Biochemist: Which surface of the target, a flavin reductase from Rhodospirillales, does this minibinder cover?

Target: MTSTPPLDPRAFRSALGCFATGIAVITTLAPDGAPVGVTVNSFSSVSLDPPLVQFCLGRTAASFAAFSAAPSFVVNILAADQEELSGRFSRRDLDDRWSGVAVEPSASGVPVLSGCLARLECDREHLLDGGDHVIVLGRVRRLASREDGAPLLYFRGGYAQIA

Starting binder: HDFENMSIEELFAELFSLFEENGEDTSELYQLYEFYKIFKDDEKYAKNLREDLIRFLEAYEEDPSEDLFDEFLEFLFDRYFDFNFR

Structural biologist: An arginine-rich one. The binder's second helix lies across target G87, R91 and R156 to Y159, and its fourth helix reaches target R10 and R92. Its tail runs along the target's V38 to N41 segment. All structures here, and whether each swap helps or hurts, come from computation without experimental confirmation.

Biochemist: So swapped residues are the binder's, and the partners you name are the target's. What do E34L, F35Y, F39M and R86L do to the starting design, our first reference?

Structural biologist: They are expected to hurt. Before, F35 and F39 pack against G87, R86 makes a backbone hydrogen bond to N41, and E34 and R86 sit near like charges. The variant has no reliable pose, so I cannot single out a cause.

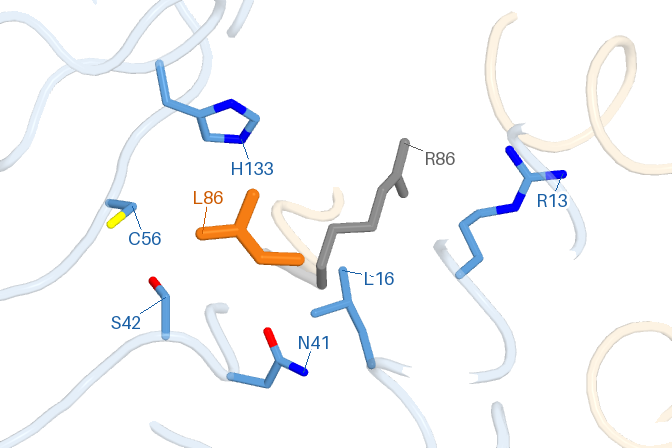
R86L near target R13, N41 and H133, with the old side chain gray, the new one orange and target residues blue. Dashes in these pictures mark polar contacts in a single prediction; a bond that most other predictions lack is treated as absent in the text.

Biochemist: And Y45W with Y80D?

Structural biologist: That pair is predicted to be strongly deleterious. Y45 rests on R91 and Y80 pairs its backbone with R92, but the variant cannot be placed with confidence. Either swap could be responsible.

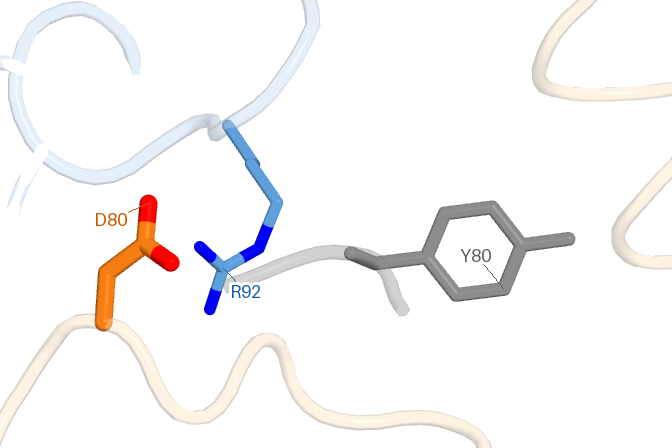
Y80D beside target R92, with the variant laid onto the earlier design's pose.

Biochemist: What about F35L alone?

Structural biologist: It is expected to enhance affinity greatly, and becomes the reference. Phenylalanine touches G87 and Y159, whereas leucine touches G87 and R91. Binder residues 30, 31 and 34 also gain contacts with G157 and G158. Glycine leaves the target's surface shallow, so a smaller hydrophobic side chain may let the helix settle closer.

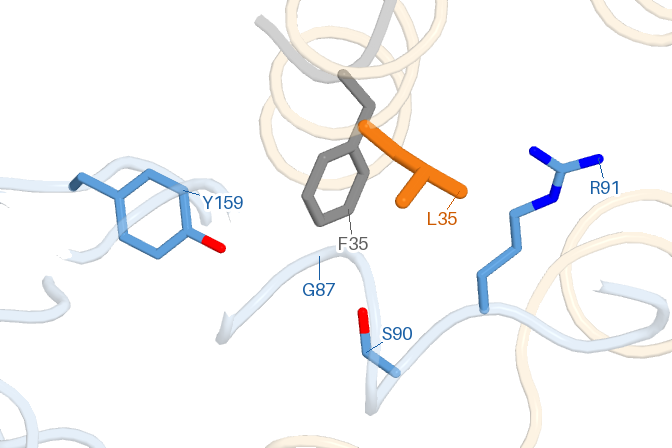
F35L among target G87, S90, R91 and Y159.

Biochemist: How does R79Y fare?

Structural biologist: Expect it to hurt badly. Both side chains only graze R92, so local contacts don't explain it. Farther off, binder S27 loses R156 and binder Q31 loses its backbone bond to G157, hinting at a shifted helix.

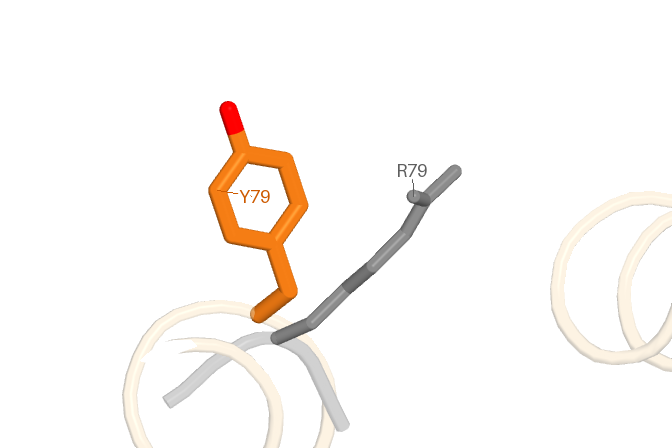
R79Y, with no target residue close enough to be drawn.

Biochemist: And adding a hydroxyl with F39Y?

Structural biologist: The prediction is strongly deleterious, with no trustworthy pose. F39 lies against G87, R88, R91 and L94. A hydroxyl there might be buried without a partner, though that is an inference.

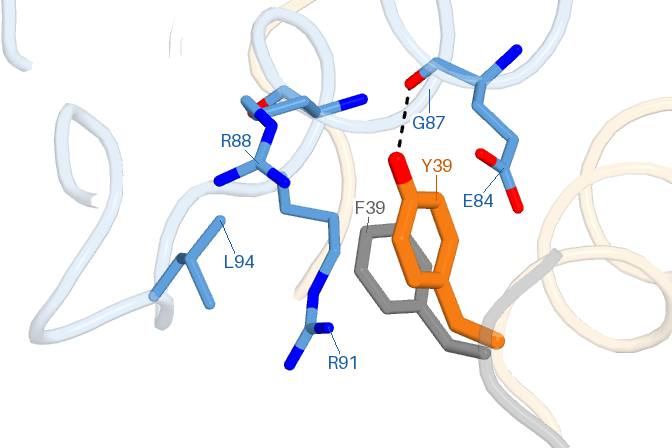
F39Y amid target G87, R88, R91 and L94.

Biochemist: What comes of Y30N with F85L?

Structural biologist: They are expected to help, and both enter the reference. N30 keeps tyrosine's contact with G157 and adds a hydrogen bond to its backbone. L85 touches the same T39, V40, N41 and Y154 as phenylalanine, so that site appears not to need a ring. The credit cannot be divided.

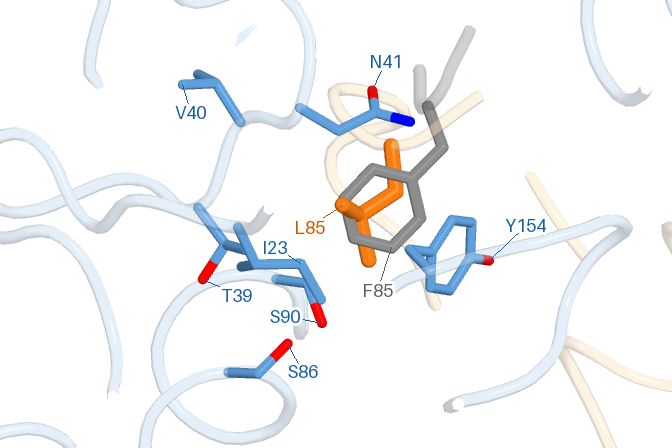
F85L against target T39, V40, N41 and Y154.

Biochemist: Suppose we take E28P, E34G, L35N and D78E.

Structural biologist: The set is expected to reduce affinity. P28 gives up a salt bridge with R13, G34 no longer rests on G158 and Y159, and N35 barely reaches leucine's partners. E78 keeps the backbone bond to R92. Proline and glycine may also unsettle the helix.

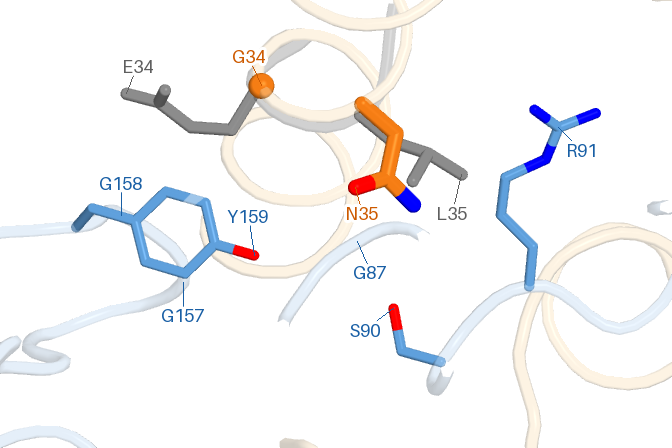
L35N and E34G near target G87, R91, G158 and Y159.

Biochemist: What about D25S, S27N, R79K and R86Y?

Structural biologist: This trial is predicted to be beneficial, and all four join the reference. Y86 keeps the backbone bond to N41, packs on S42 and H133, and hydrogen-bonds to H133. It also removes a positive charge near R13. That plausibly offsets S25 losing S14 and N27 losing a hydrogen bond to R156, although no swap is isolated. K79, like arginine, hardly touches the target.

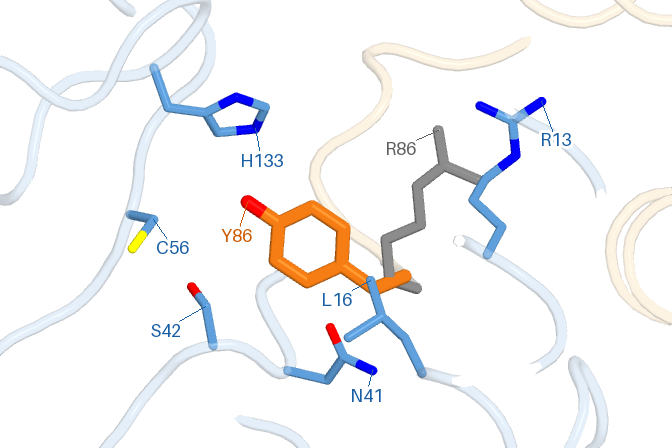
R86Y near target R13, N41, S42 and H133.

Biochemist: And Q31Y, D70Y, D82N and Y86F?

Structural biologist: They are expected to hurt severely, and no dependable pose emerges. The swaps remove side chains that bond to Y154 from Q31, to R10 from D70 and to H133 from Y86, while D82 has only glancing contacts. Any of those losses could matter.

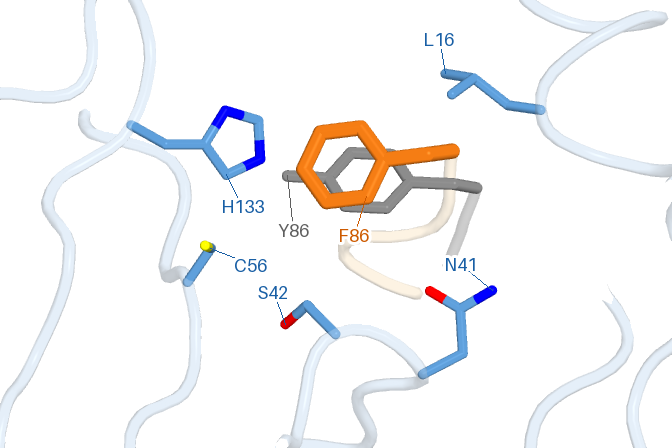
Y86F near target N41, S42 and H133.

Biochemist: How do E34R, Y45F, F69L and D82E compare?

Structural biologist: A large drop in affinity is expected, despite attractive new contacts. R34 forms a salt bridge with E83, E82 bonds to the backbones of A62, S63 and S90, and F45 still rests on R91. L69 loses only a faint contact with R10. The cost may lie along the second helix, where position 34 leaves G158 and Y159, and binder N30 leaves R156 and G157.

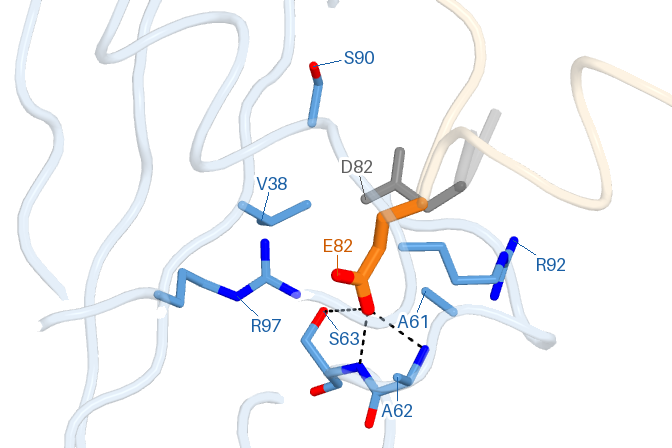
D82E near target V38, A62, S63 and S90.

Biochemist: Then Q31S, F39T, D78N and Y80H?

Structural biologist: These are predicted to be highly deleterious. S31 still bonds to Y154 and G157, and positions 78 and 80 keep their backbone bonds to R92. The clearest loss is that T39 retains only R91 from phenylalanine's patch, probably leaving it underfilled.

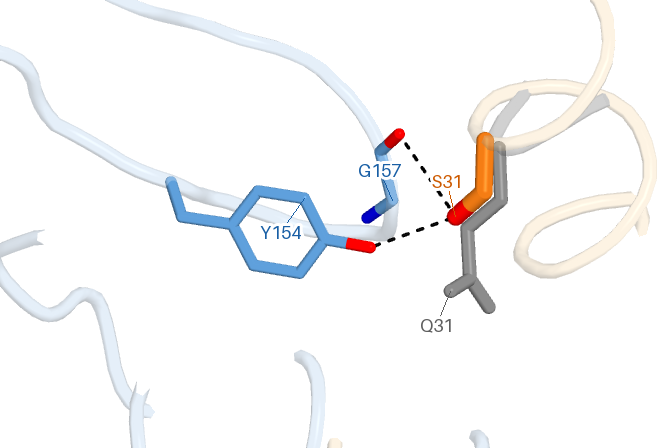
Q31S beside target Y154 and G157.

Biochemist: What happens with F39W and L85F?

Structural biologist: They are expected to reduce affinity. W39 covers the same patch and adds a hydrogen bond to the G87 backbone, while F85 keeps leucine's partners. Binder L35 loses R91, perhaps through crowding, but the contacts explain little otherwise.

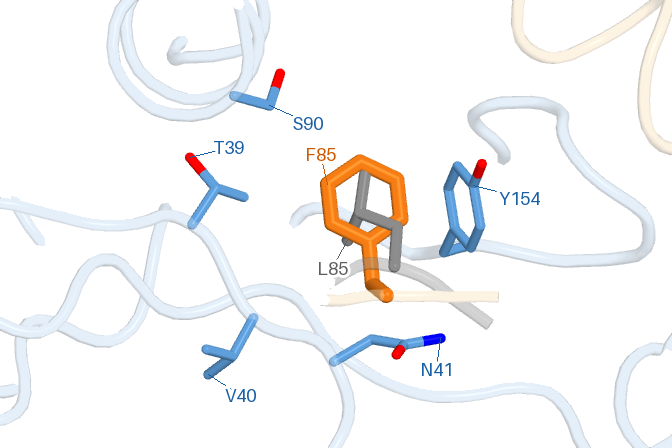
L85F against target T39, V40, N41 and Y154.

Biochemist: And N27I with N30D?

Structural biologist: Those should hurt greatly, according to the prediction, and the pose becomes uncertain. N27 lies against R156, and N30 bonds to its backbone. If that bond needs asparagine's amide as a donor, aspartate cannot supply it, but isoleucine could also be at fault.

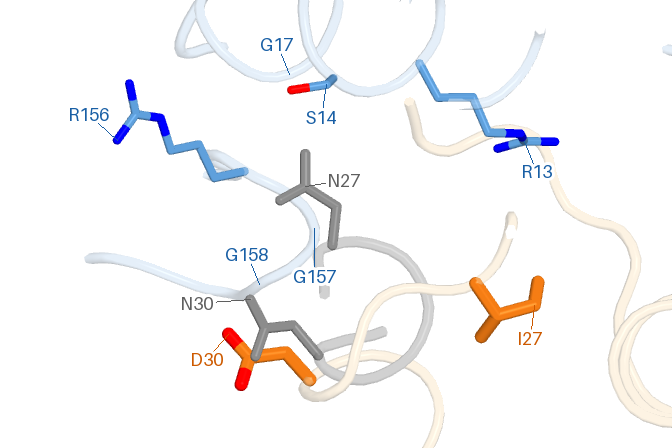
N30D and N27I near target R156, G157 and G158.

Biochemist: What about L73I, F83G, N84Q and L85M?

Structural biologist: They are expected to enhance affinity, giving a new reference. G83 pairs its backbone with S90, where phenylalanine made only glancing contacts. Q84 keeps the bond to G58 and adds backbone pairing with T39 and N41, plus a hydrogen bond to H133. M85 extends leucine's packing to I23, and I73 stays on R10. Glycine's flexibility may let the tail lie along the target strand, though the swaps are only judged together.

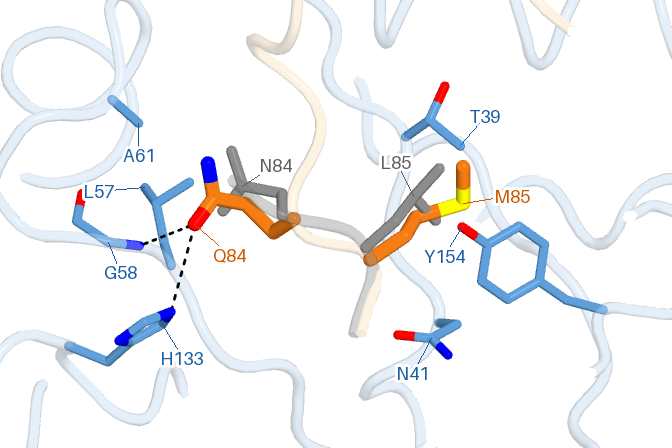
N84Q and L85M among target T39, N41, G58, H133 and Y154.

Biochemist: How about E34V and I73D?

Structural biologist: The pair is predicted to be deleterious. V34 escapes the like charge of E83, but loses G158 and a hydrogen bond to the Y159 backbone. D73 gains salt bridges with R10 and R13 while binder D70 loses its own to R10, so the acids may compete.

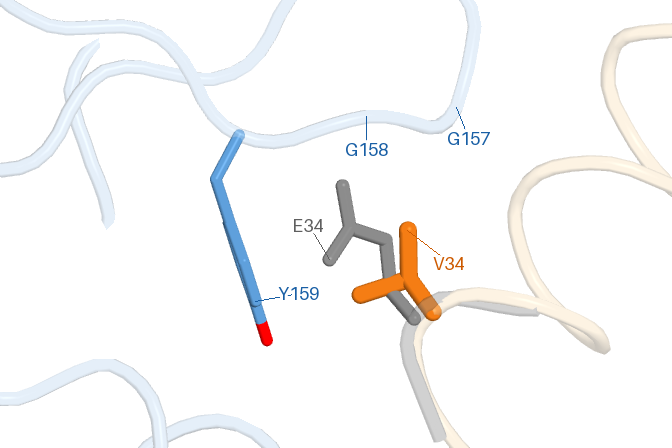
E34V beside target G157, G158 and Y159.

Biochemist: And N27S, E34R, D78E and Q84N?

Structural biologist: Affinity is expected to fall sharply. N84 keeps G58 but loses the bonds to T39, N41 and H133, suggesting that the tail slips. R34 retains only packing on Y159, S27 scarcely reaches R156, and E78 still bonds to R92.

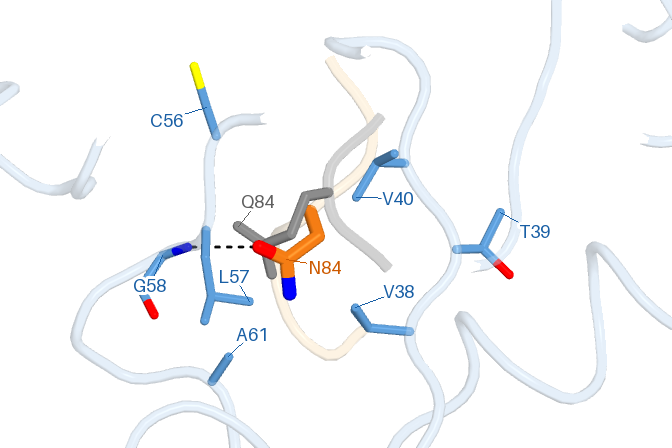
Q84N near target V38, T39, V40 and G58.

Biochemist: What of N27T, E28D, K37R and Q84D?

Structural biologist: They are expected to hurt. T27 stays on R156, D28 bridges to R10 as well as R13, and R37 gains a salt bridge with E83. D84 keeps glutamine's hydrogen bonds but loses L57. Burying a charge there could be costly, though the contacts give no clear answer.

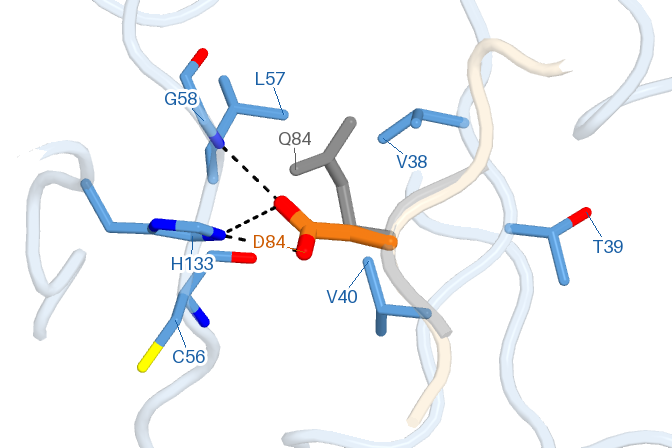
Q84D near target T39, V40, L57, G58 and H133.

Biochemist: And N27D, E34L, I38R and M85Q?

Structural biologist: The predicted effect is deleterious. D27 keeps R156 and R38 adds a salt bridge with E83, but L34 loses G158 and the Y159 backbone bond. Q85 trades packing on I23 and V40 for a hydrogen bond to S90, probably a poor exchange at a hydrophobic site.

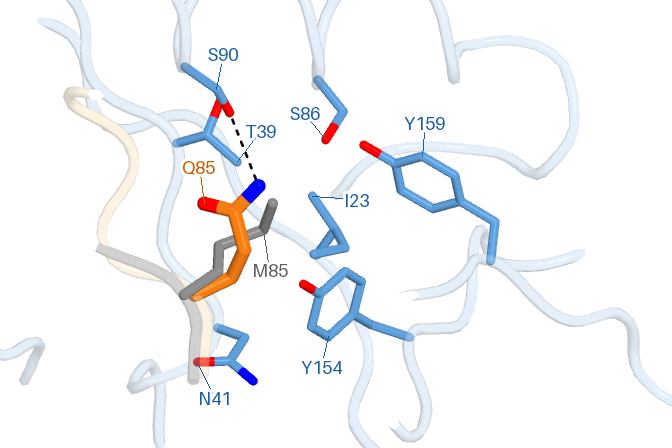
M85Q among target I23, T39, S90 and Y154.

Biochemist: Which design comes out best overall?

Structural biologist: The reference that took in L73I, F83G, N84Q and L85M. It is predicted to bind far better than the start, with a confidently modelled interface.

Final binder: HDFENMSIEELFAELFSLFEENGESTNELNQLYELYKIFKDDEKYAKNLREDLIRFLEAYEEDPSEDLFDEFIEFLFDKYFDGQMY

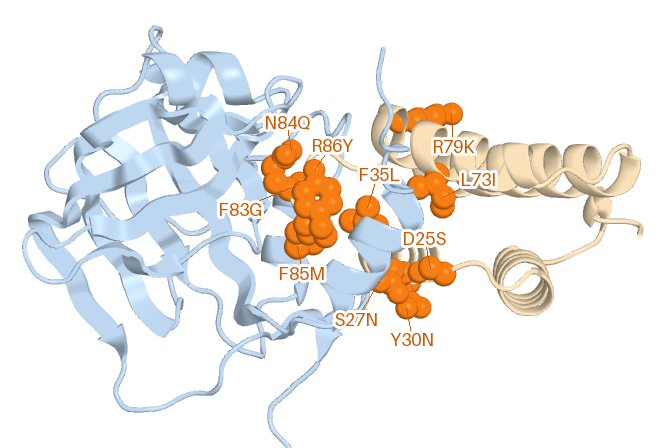
The final complex, with the target pale blue, the binder pale orange and side chains that differ from the start as orange spheres.

Biochemist: So what does this target want from a binder?

Structural biologist: The predictions favor close packing over target G87 and R91, with leucine at binder position 35 and phenylalanine at 39. Those two have the clearest support, from single swaps. Along target R156 to Y159, they favor polar side chains that reach the backbone, as binder N30 and E34 do. In the tail, they favor flexible glycine at 83, glutamine at 84, hydrophobic methionine at 85, and tyrosine at 86 facing target H133, all on evidence from grouped swaps. Binder acids meet target R10, R13 and R91, while the binder's backbone holds target R92.

The predictions argue against tyrosine at binder 39 or 79 and, less directly, against polar residues at 35 or 85. They also discourage chasing salt bridges, since every variant that gains one with target E83 is expected to bind less well than its reference.